# Fitting a minibinder to a single-stranded DNA-binding protein

One valine on the target meets a binder loop, strand and helix at once. It belongs to the single-stranded DNA-binding protein of Tenacibaculum maritimum, paired here with a 74-residue minibinder. All structures and binding outcomes below are computed, not measured.

Target sequence: MSSLKNSVTLFGNILNNPKLIPQSNNRKLVVFNFNVVEDYKDSNRKKRVSATIVNVIAWNEKAQYIYDNLKKGTQIAIDGRIKTRQLKIDRNTEYKTEVQIDEFLILNT

Starting binder: SLEAMIARYKRMLDNAKSGEEGLRVAQDFARRNDIVLEIPEENLGMVMQNQDVLEIIFAELAKVALEAEAERNQ

The predicted pose of the binder on its target:
């Protein structure tokens, strides 16, 4: 069980075939974009449909499994945590927010 | 009927000649059914480049429209 302060659950679909990136110390990283579509009513009772695209990563054995078995269009449920990486470009600081997978489940068949 | 409208718009989406046209189809359906379709500007390119995303968006819009119709008929 992850920290109560940093836990996210997402349902959605994979937007690109996952990419496996070897890392130092024999670690493996997989990266892909993930689409989450949800609906709700706002405080004014207006119906809303929202599409959000997030960067998703996974490490090591999960990364290998995802690379080997999942593809663009696959629907999954993710349980994970938010990670933010600071990037420095020129004189600017930029941040990249990623969802790190702790567990996942394939949904569509 | 709403079901007929959904079928028509699904065909329009399937026959769209570009991702931009497909997005306009979804936006028009949302507008006609009083649904706000929220897509952050930074994600528009990915949405338009991915037919699967447009199809999922449309399916969700259709679901919301059908639920609203059912609520009005209660």
């Amino acid at each position: 069980m992850s920290s109560l302060k940093n836990s996210v659950t997402l349902f959605g679909n994979i937007l690109n075939n996952p990419k496996l990136i070897p890392q130092s110390n024999n670690r493996k990283l997989v990266v892909f974009n993930f689409n989450v579509v949800e609906d709700y009513k706002d405080s004014n009772r207006k119906k809303r449909v929202s599409a959000t695209i997030v960067n998703v990563i996974a490490w090591n054995e999960k990364a290998q499994y995802i690379y080997d078995n999942l593809k663009k269009g696959t629907q999954i449920a993710i349980d994970g945590r938010i990670k933010t990486r600071q990037l420095k470009i020129d004189r600017n600081t930029e941040y990249k927010t990623e969802v790190q997978i702790d567990e996942f489940l394939i949904l569509n068949t | 009927s709403l079901e007929a409208m959904i079928a028509r718009y699904k065909r329009m989406l399937d026959n769209a000649k570009s991702g931009e046209e497909g997005l306009r189809v979804a936006q028009d359906f949302a507008r006609r059914n009083d649904i706000v379709l929220e897509i952050p500007e930074e994600n528009l390119g990915m949405v338009m480049q991915n037919q699967d995303v447009l199809e999922i968006i449309f399916a969700e819009l259709a679901k919301v429209a059908l639920e609203a119709e059912a609520e009005r008929n209660q």

That valine is target V49. The binder's strand pairs with the target backbone at K47, V49 and A51, helix 3 meets target I53, and helix 4 crosses target V37 and D39. Each candidate makes swaps in the current lead, the best binder so far.

## Helix 4 and its neighbours

Problem: Do P to K at position 40 and I to K at position 56 strengthen the binder's hold?

Solution: Yes, predicted binding improves, and both swaps carry forward. Binder loop position 40 loses its faint touch on target A51, while K56 keeps target N13 but leaves V37. These losses don't explain the gain.

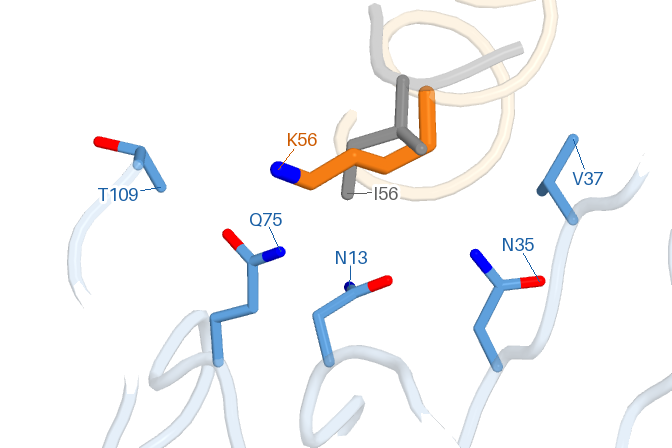
I to K at position 56 beside target N13 and V37, with the old side chain gray, the new orange and target residues blue. These views use one predicted model apiece and draw its polar contacts as dashes; the description keeps to bonds found in a majority of the models.

Problem: How do K to I at position 56 and E to K at position 60 affect binding?

Solution: Predicted binding decreases sharply. Binder I56 adds target V37 and Q75, and K60 replaces a like-charge pairing with a salt bridge to target D39. However, binder K63 loses its own bridge there, possibly offsetting that benefit.

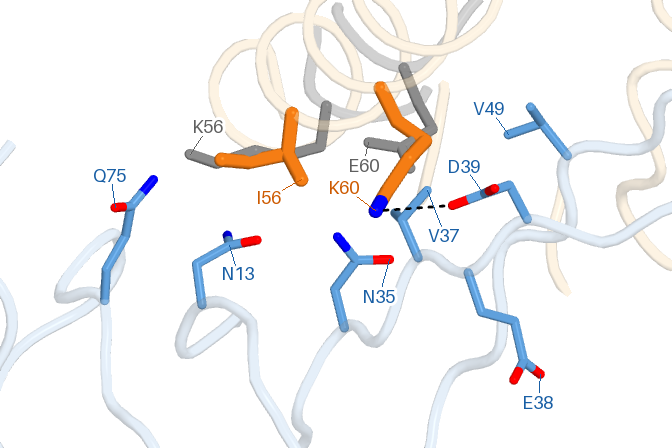
K to I at position 56 and E to K at position 60, near target N13, V37 and D39.

Problem: With L to W at position 61 and K to N at position 63, is binding tighter or looser?

Solution: Much looser, by prediction, with no reliable placement. Tryptophan may crowd target V49 where leucine fits, and neutral asparagine cannot replace lysine's salt bridge to target D39.

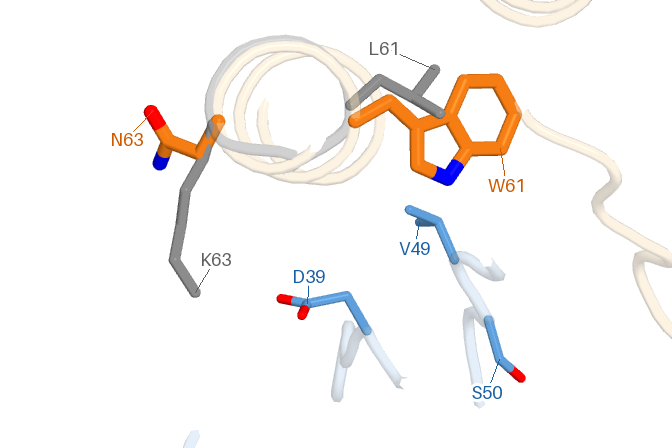
L to W at position 61 and K to N at position 63, overlaid on the lead's pose near target D39 and V49.

Problem: Might E to M at position 60 bind more poorly?

Solution: Yes, poorer binding is expected. Methionine keeps target V37, D39 and V49, adds target E38 and removes a like-charge pairing, so the contacts leave the decline unexplained.

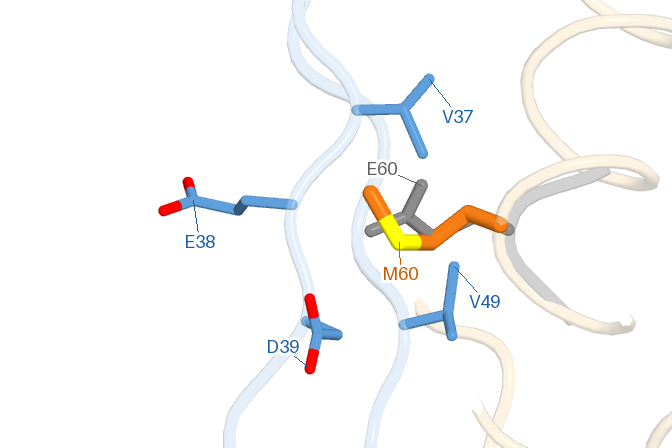
E to M at position 60, facing target V37, E38, D39 and V49.

Problem: Would V to G at position 64 and A to Q at position 68 give a better binder?

Solution: No, a far worse one is predicted, without a dependable pose. Both original residues rest against target K47, and valine also meets target D39. Glycine may loosen helix 4, or glutamine may crowd the contact.

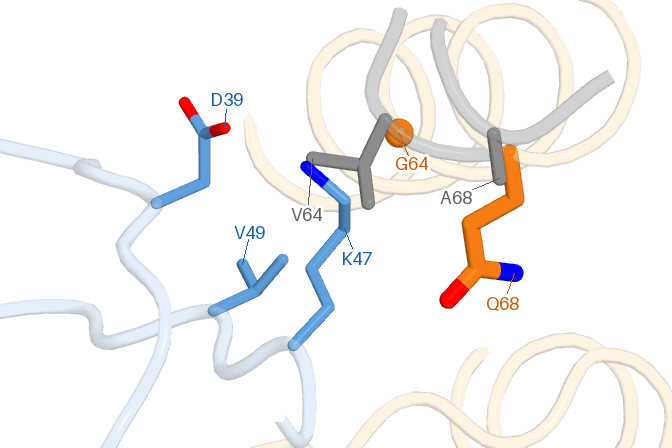
V to G at position 64 and A to Q at position 68, beside target D39 and K47.

Problem: Would N to F at position 50 plus L to W at position 61 be a gain or a loss?

Solution: A large predicted loss, leaving the pose uncertain. The lead's loop residue N50 only grazes target L15 and K72. Tryptophan replacing the leucine against target V49 is again a suspect, though not isolated.

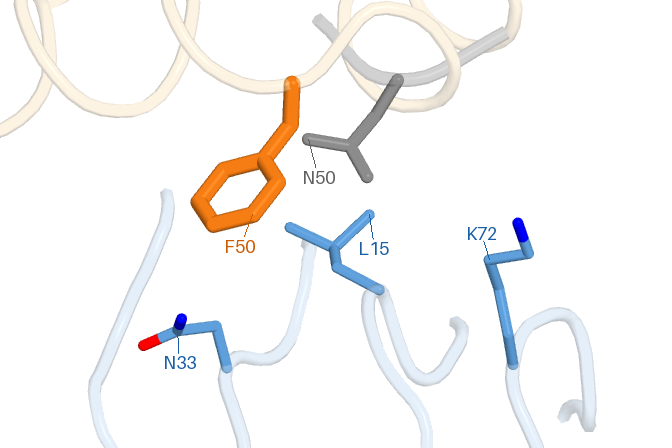
N to F at position 50, near target L15, N33 and K72.

Problem: Do L to Q at position 37 and I to L at position 57 strengthen binding?

Solution: No, modelled binding is far weaker, with no convincing arrangement. Binder L37, on the strand, covers target V49, and I57 covers target A51. Added polarity or altered branching could spoil this nonpolar fit.

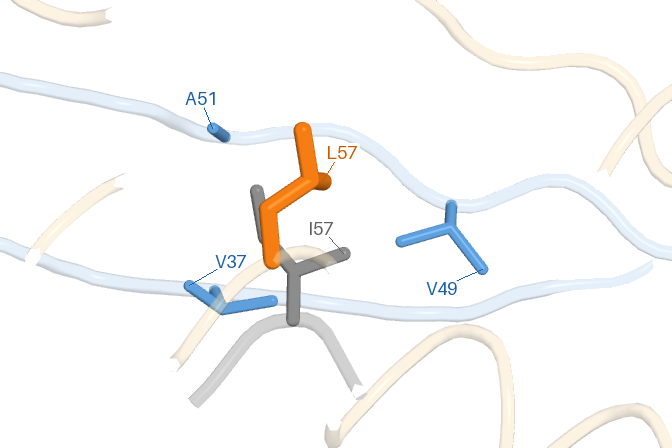
I to L at position 57, near target V37, V49 and A51.

Problem: Is binding increased, decreased or unchanged by E to D at position 60 and L to H at position 61?

Solution: Greatly decreased in the prediction, and the pose is unreliable. Both original residues touch target V49, which shorter aspartate and more polar histidine may cover poorly.

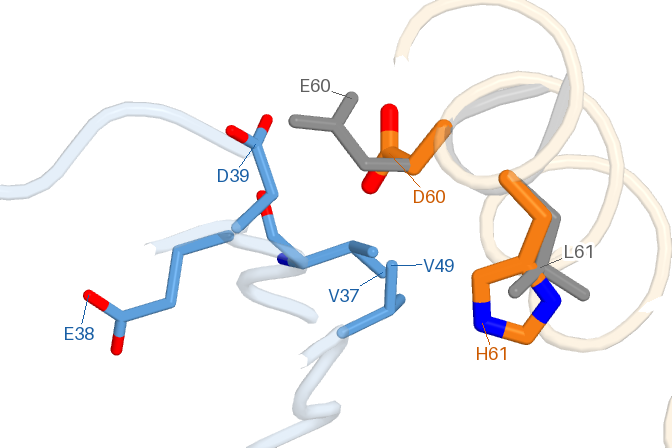
E to D at position 60 and L to H at position 61, overlaid on the lead's pose near target D39 and V49.

## Across helices 3 and 4

Problem: Do V to I at position 47 and D to I at position 52 tighten or loosen binding?

Solution: They tighten predicted binding, making this the current lead. Faint contacts become packing: binder I47 against target I53, and I52 against target G73, although K56 leaves target N13. Extra nonpolar surface plausibly helps, but neither swap earns separate credit.

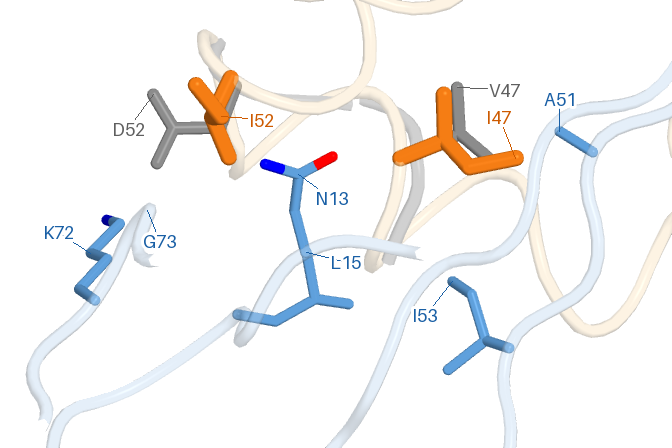
V to I at position 47 and D to I at position 52, near target I53 and G73.

Problem: Might I to N at position 39 and L to V at position 61 weaken binding?

Solution: No, similar binding is expected. Binder loop position 39 loses a marginal touch on target A51, while V61 still reaches target V49, suggesting a smaller aliphatic residue suffices. Elsewhere, contacts are both gained and lost.

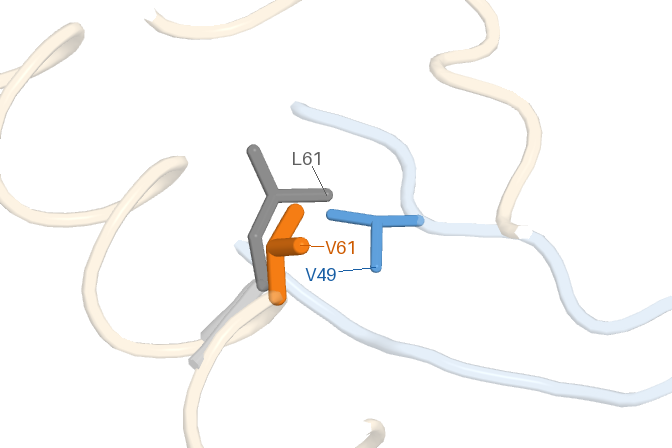
L to V at position 61, beside target V49.

Problem: Would ordering E to Y at position 60 get us a better binder?

Solution: No, a worse one, as modelled. Tyrosine touches the same target residues as glutamate. As with methionine, removing the charge beside target D39 brings no reward.

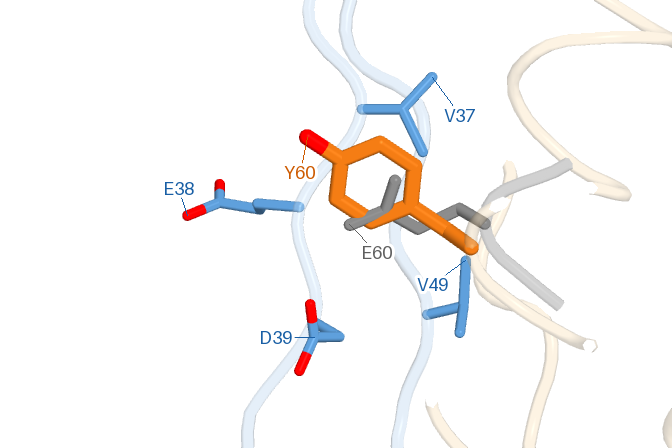
E to Y at position 60, facing target V37, E38, D39 and V49.

Problem: Is E to Q at position 71 a gain or a loss?

Solution: Neither, by prediction. The salt bridge to target K41 fades to a glancing contact, suggesting this pairing near the end of helix 4 contributes little.

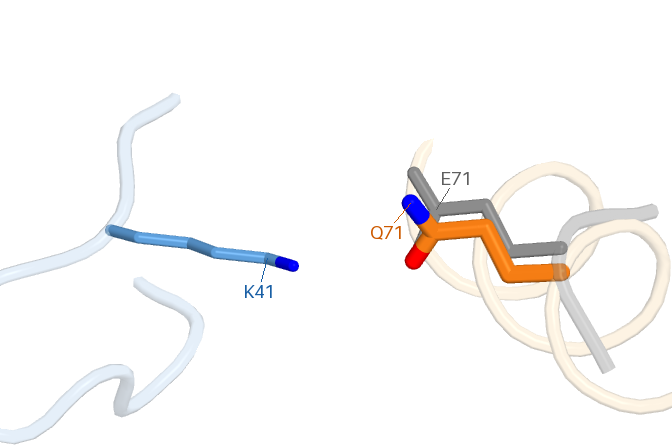
E to Q at position 71, beside target K41.

## The paired strand

Problem: Do E to T at position 38 and N to G at position 50 strengthen the hold?

Solution: No, computed binding is much weaker, with no trustworthy pose. Binder E38 hydrogen-bonds to target Y40 and pairs with the backbone of target V49 and A51. Threonine might disturb this, or glycine might slacken its loop.

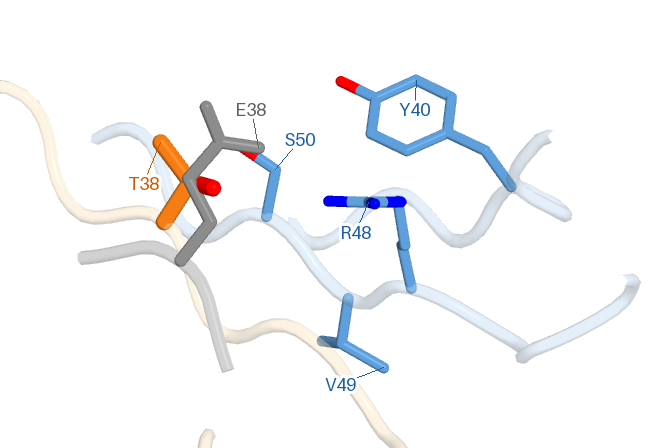
E to T at position 38, near target Y40, R48 and S50.

Problem: What do E to N at position 38 and I to R at position 47 do to binding?

Solution: Predicted binding falls steeply, and placement is uncertain. Asparagine may be too short to reach target Y40, while arginine puts a charge where isoleucine meets the nonpolar target I53.

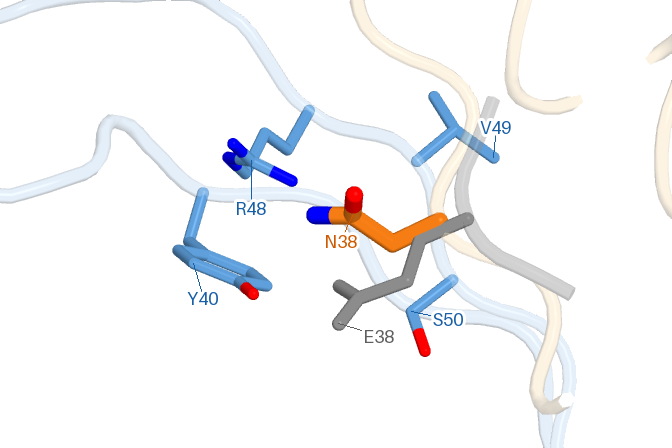
E to N at position 38, overlaid on the lead's pose near target Y40 and R48.

Problem: Does E to M at position 38 bind more tightly or more loosely?

Solution: Neither; predicted binding is about equal. Methionine loses the bond to target Y40 but keeps the backbone pairing and lies against target R48, V49 and S50. The glutamate's charge therefore seems dispensable.

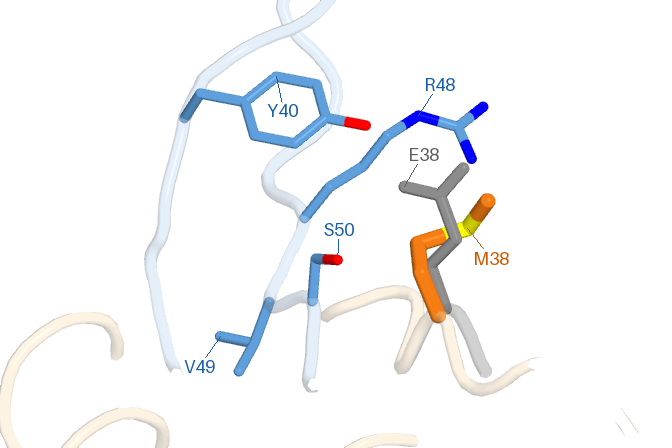
E to M at position 38, near target Y40, R48 and S50.

## The helical face

Problem: Might E to K at position 60, alone, bind more poorly?

Solution: No, similar binding is expected, even with a new salt bridge to target D39. This points to K to I at position 56, or the combination, in the earlier loss, though the lead has since changed.

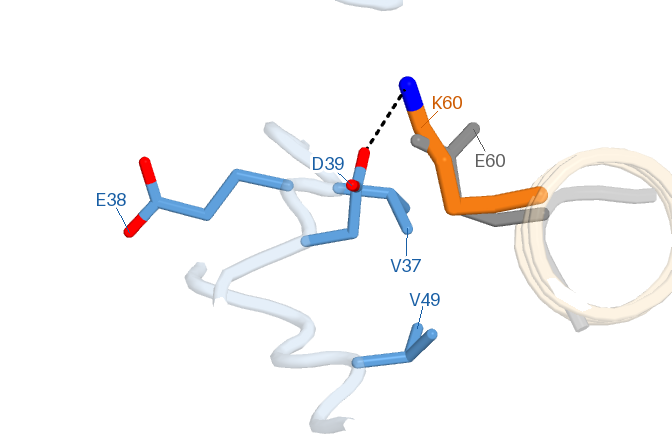
E to K at position 60, facing target V37, D39 and V49.

Problem: Would N to Q at position 43 give a better binder?

Solution: Yes, by prediction, and it becomes the current lead. Glutamine still lies against target I53 and adds a hydrogen bond to its backbone, probably because one extra methylene brings the amide within reach.

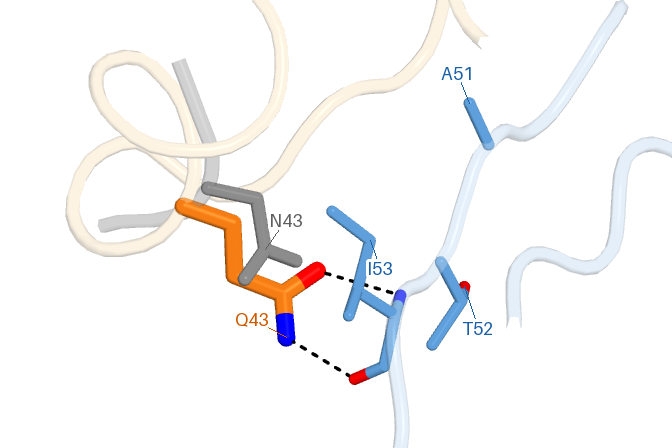
N to Q at position 43, beside target A51, T52 and I53.

Problem: Would I to F at position 52 with E to M at position 60 be a gain or a loss?

Solution: A predicted loss. Phenylalanine spreads from target K72 onto N13, L15 and G73, while binder V53 loses target L15. Methionine keeps glutamate's neighbours but is unfavorable alone, so it may be responsible.

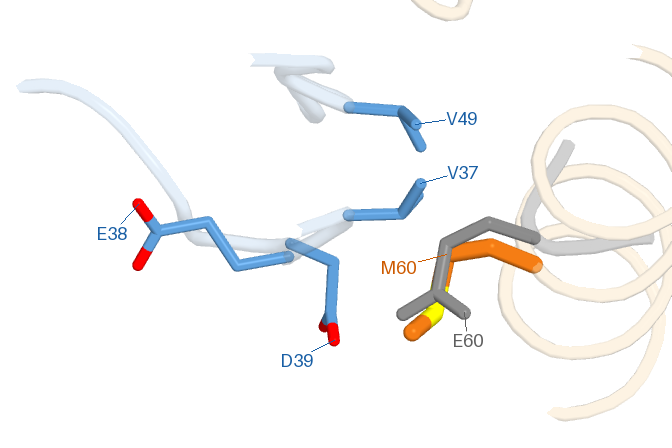
E to M at position 60, near target V37, D39 and V49.

## The whole interface

The best design carries K40, Q43, I47, I52 and K56, and its predicted binding is far better than the starting binder's, with a confidently modelled interface.

Final binder: SLEAMIARYKRMLDNAKSGEEGLRVAQDFARRNDIVLEIKEEQLGMIMQNQIVLEKIFAELAKVALEAEAERNQ

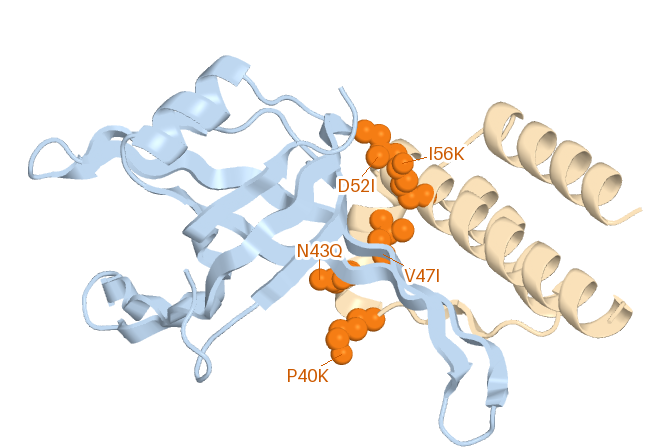
The final complex, with the target pale blue, the binder pale orange and changed side chains as orange spheres.

The predictions favor a binder strand at positions 36 to 38 paired with the target backbone, and aliphatic residues over target V49 and A51: L37, I57, and leucine or valine at 61. Long side chains, glutamate or methionine, suit position 38. At target I53, they favor binder Q43 for its reach to the backbone. Binder I47 with I52, and K40 with K56, are supported only as pairs.

Near target D39, binder position 60 does best with a long, charged residue of either sign, so avoid methionine and tyrosine. Paired swaps also caution, less decisively, against aromatic rings at 61, glycine at 64, shorter side chains at 38, and polar replacements at 37 or 47.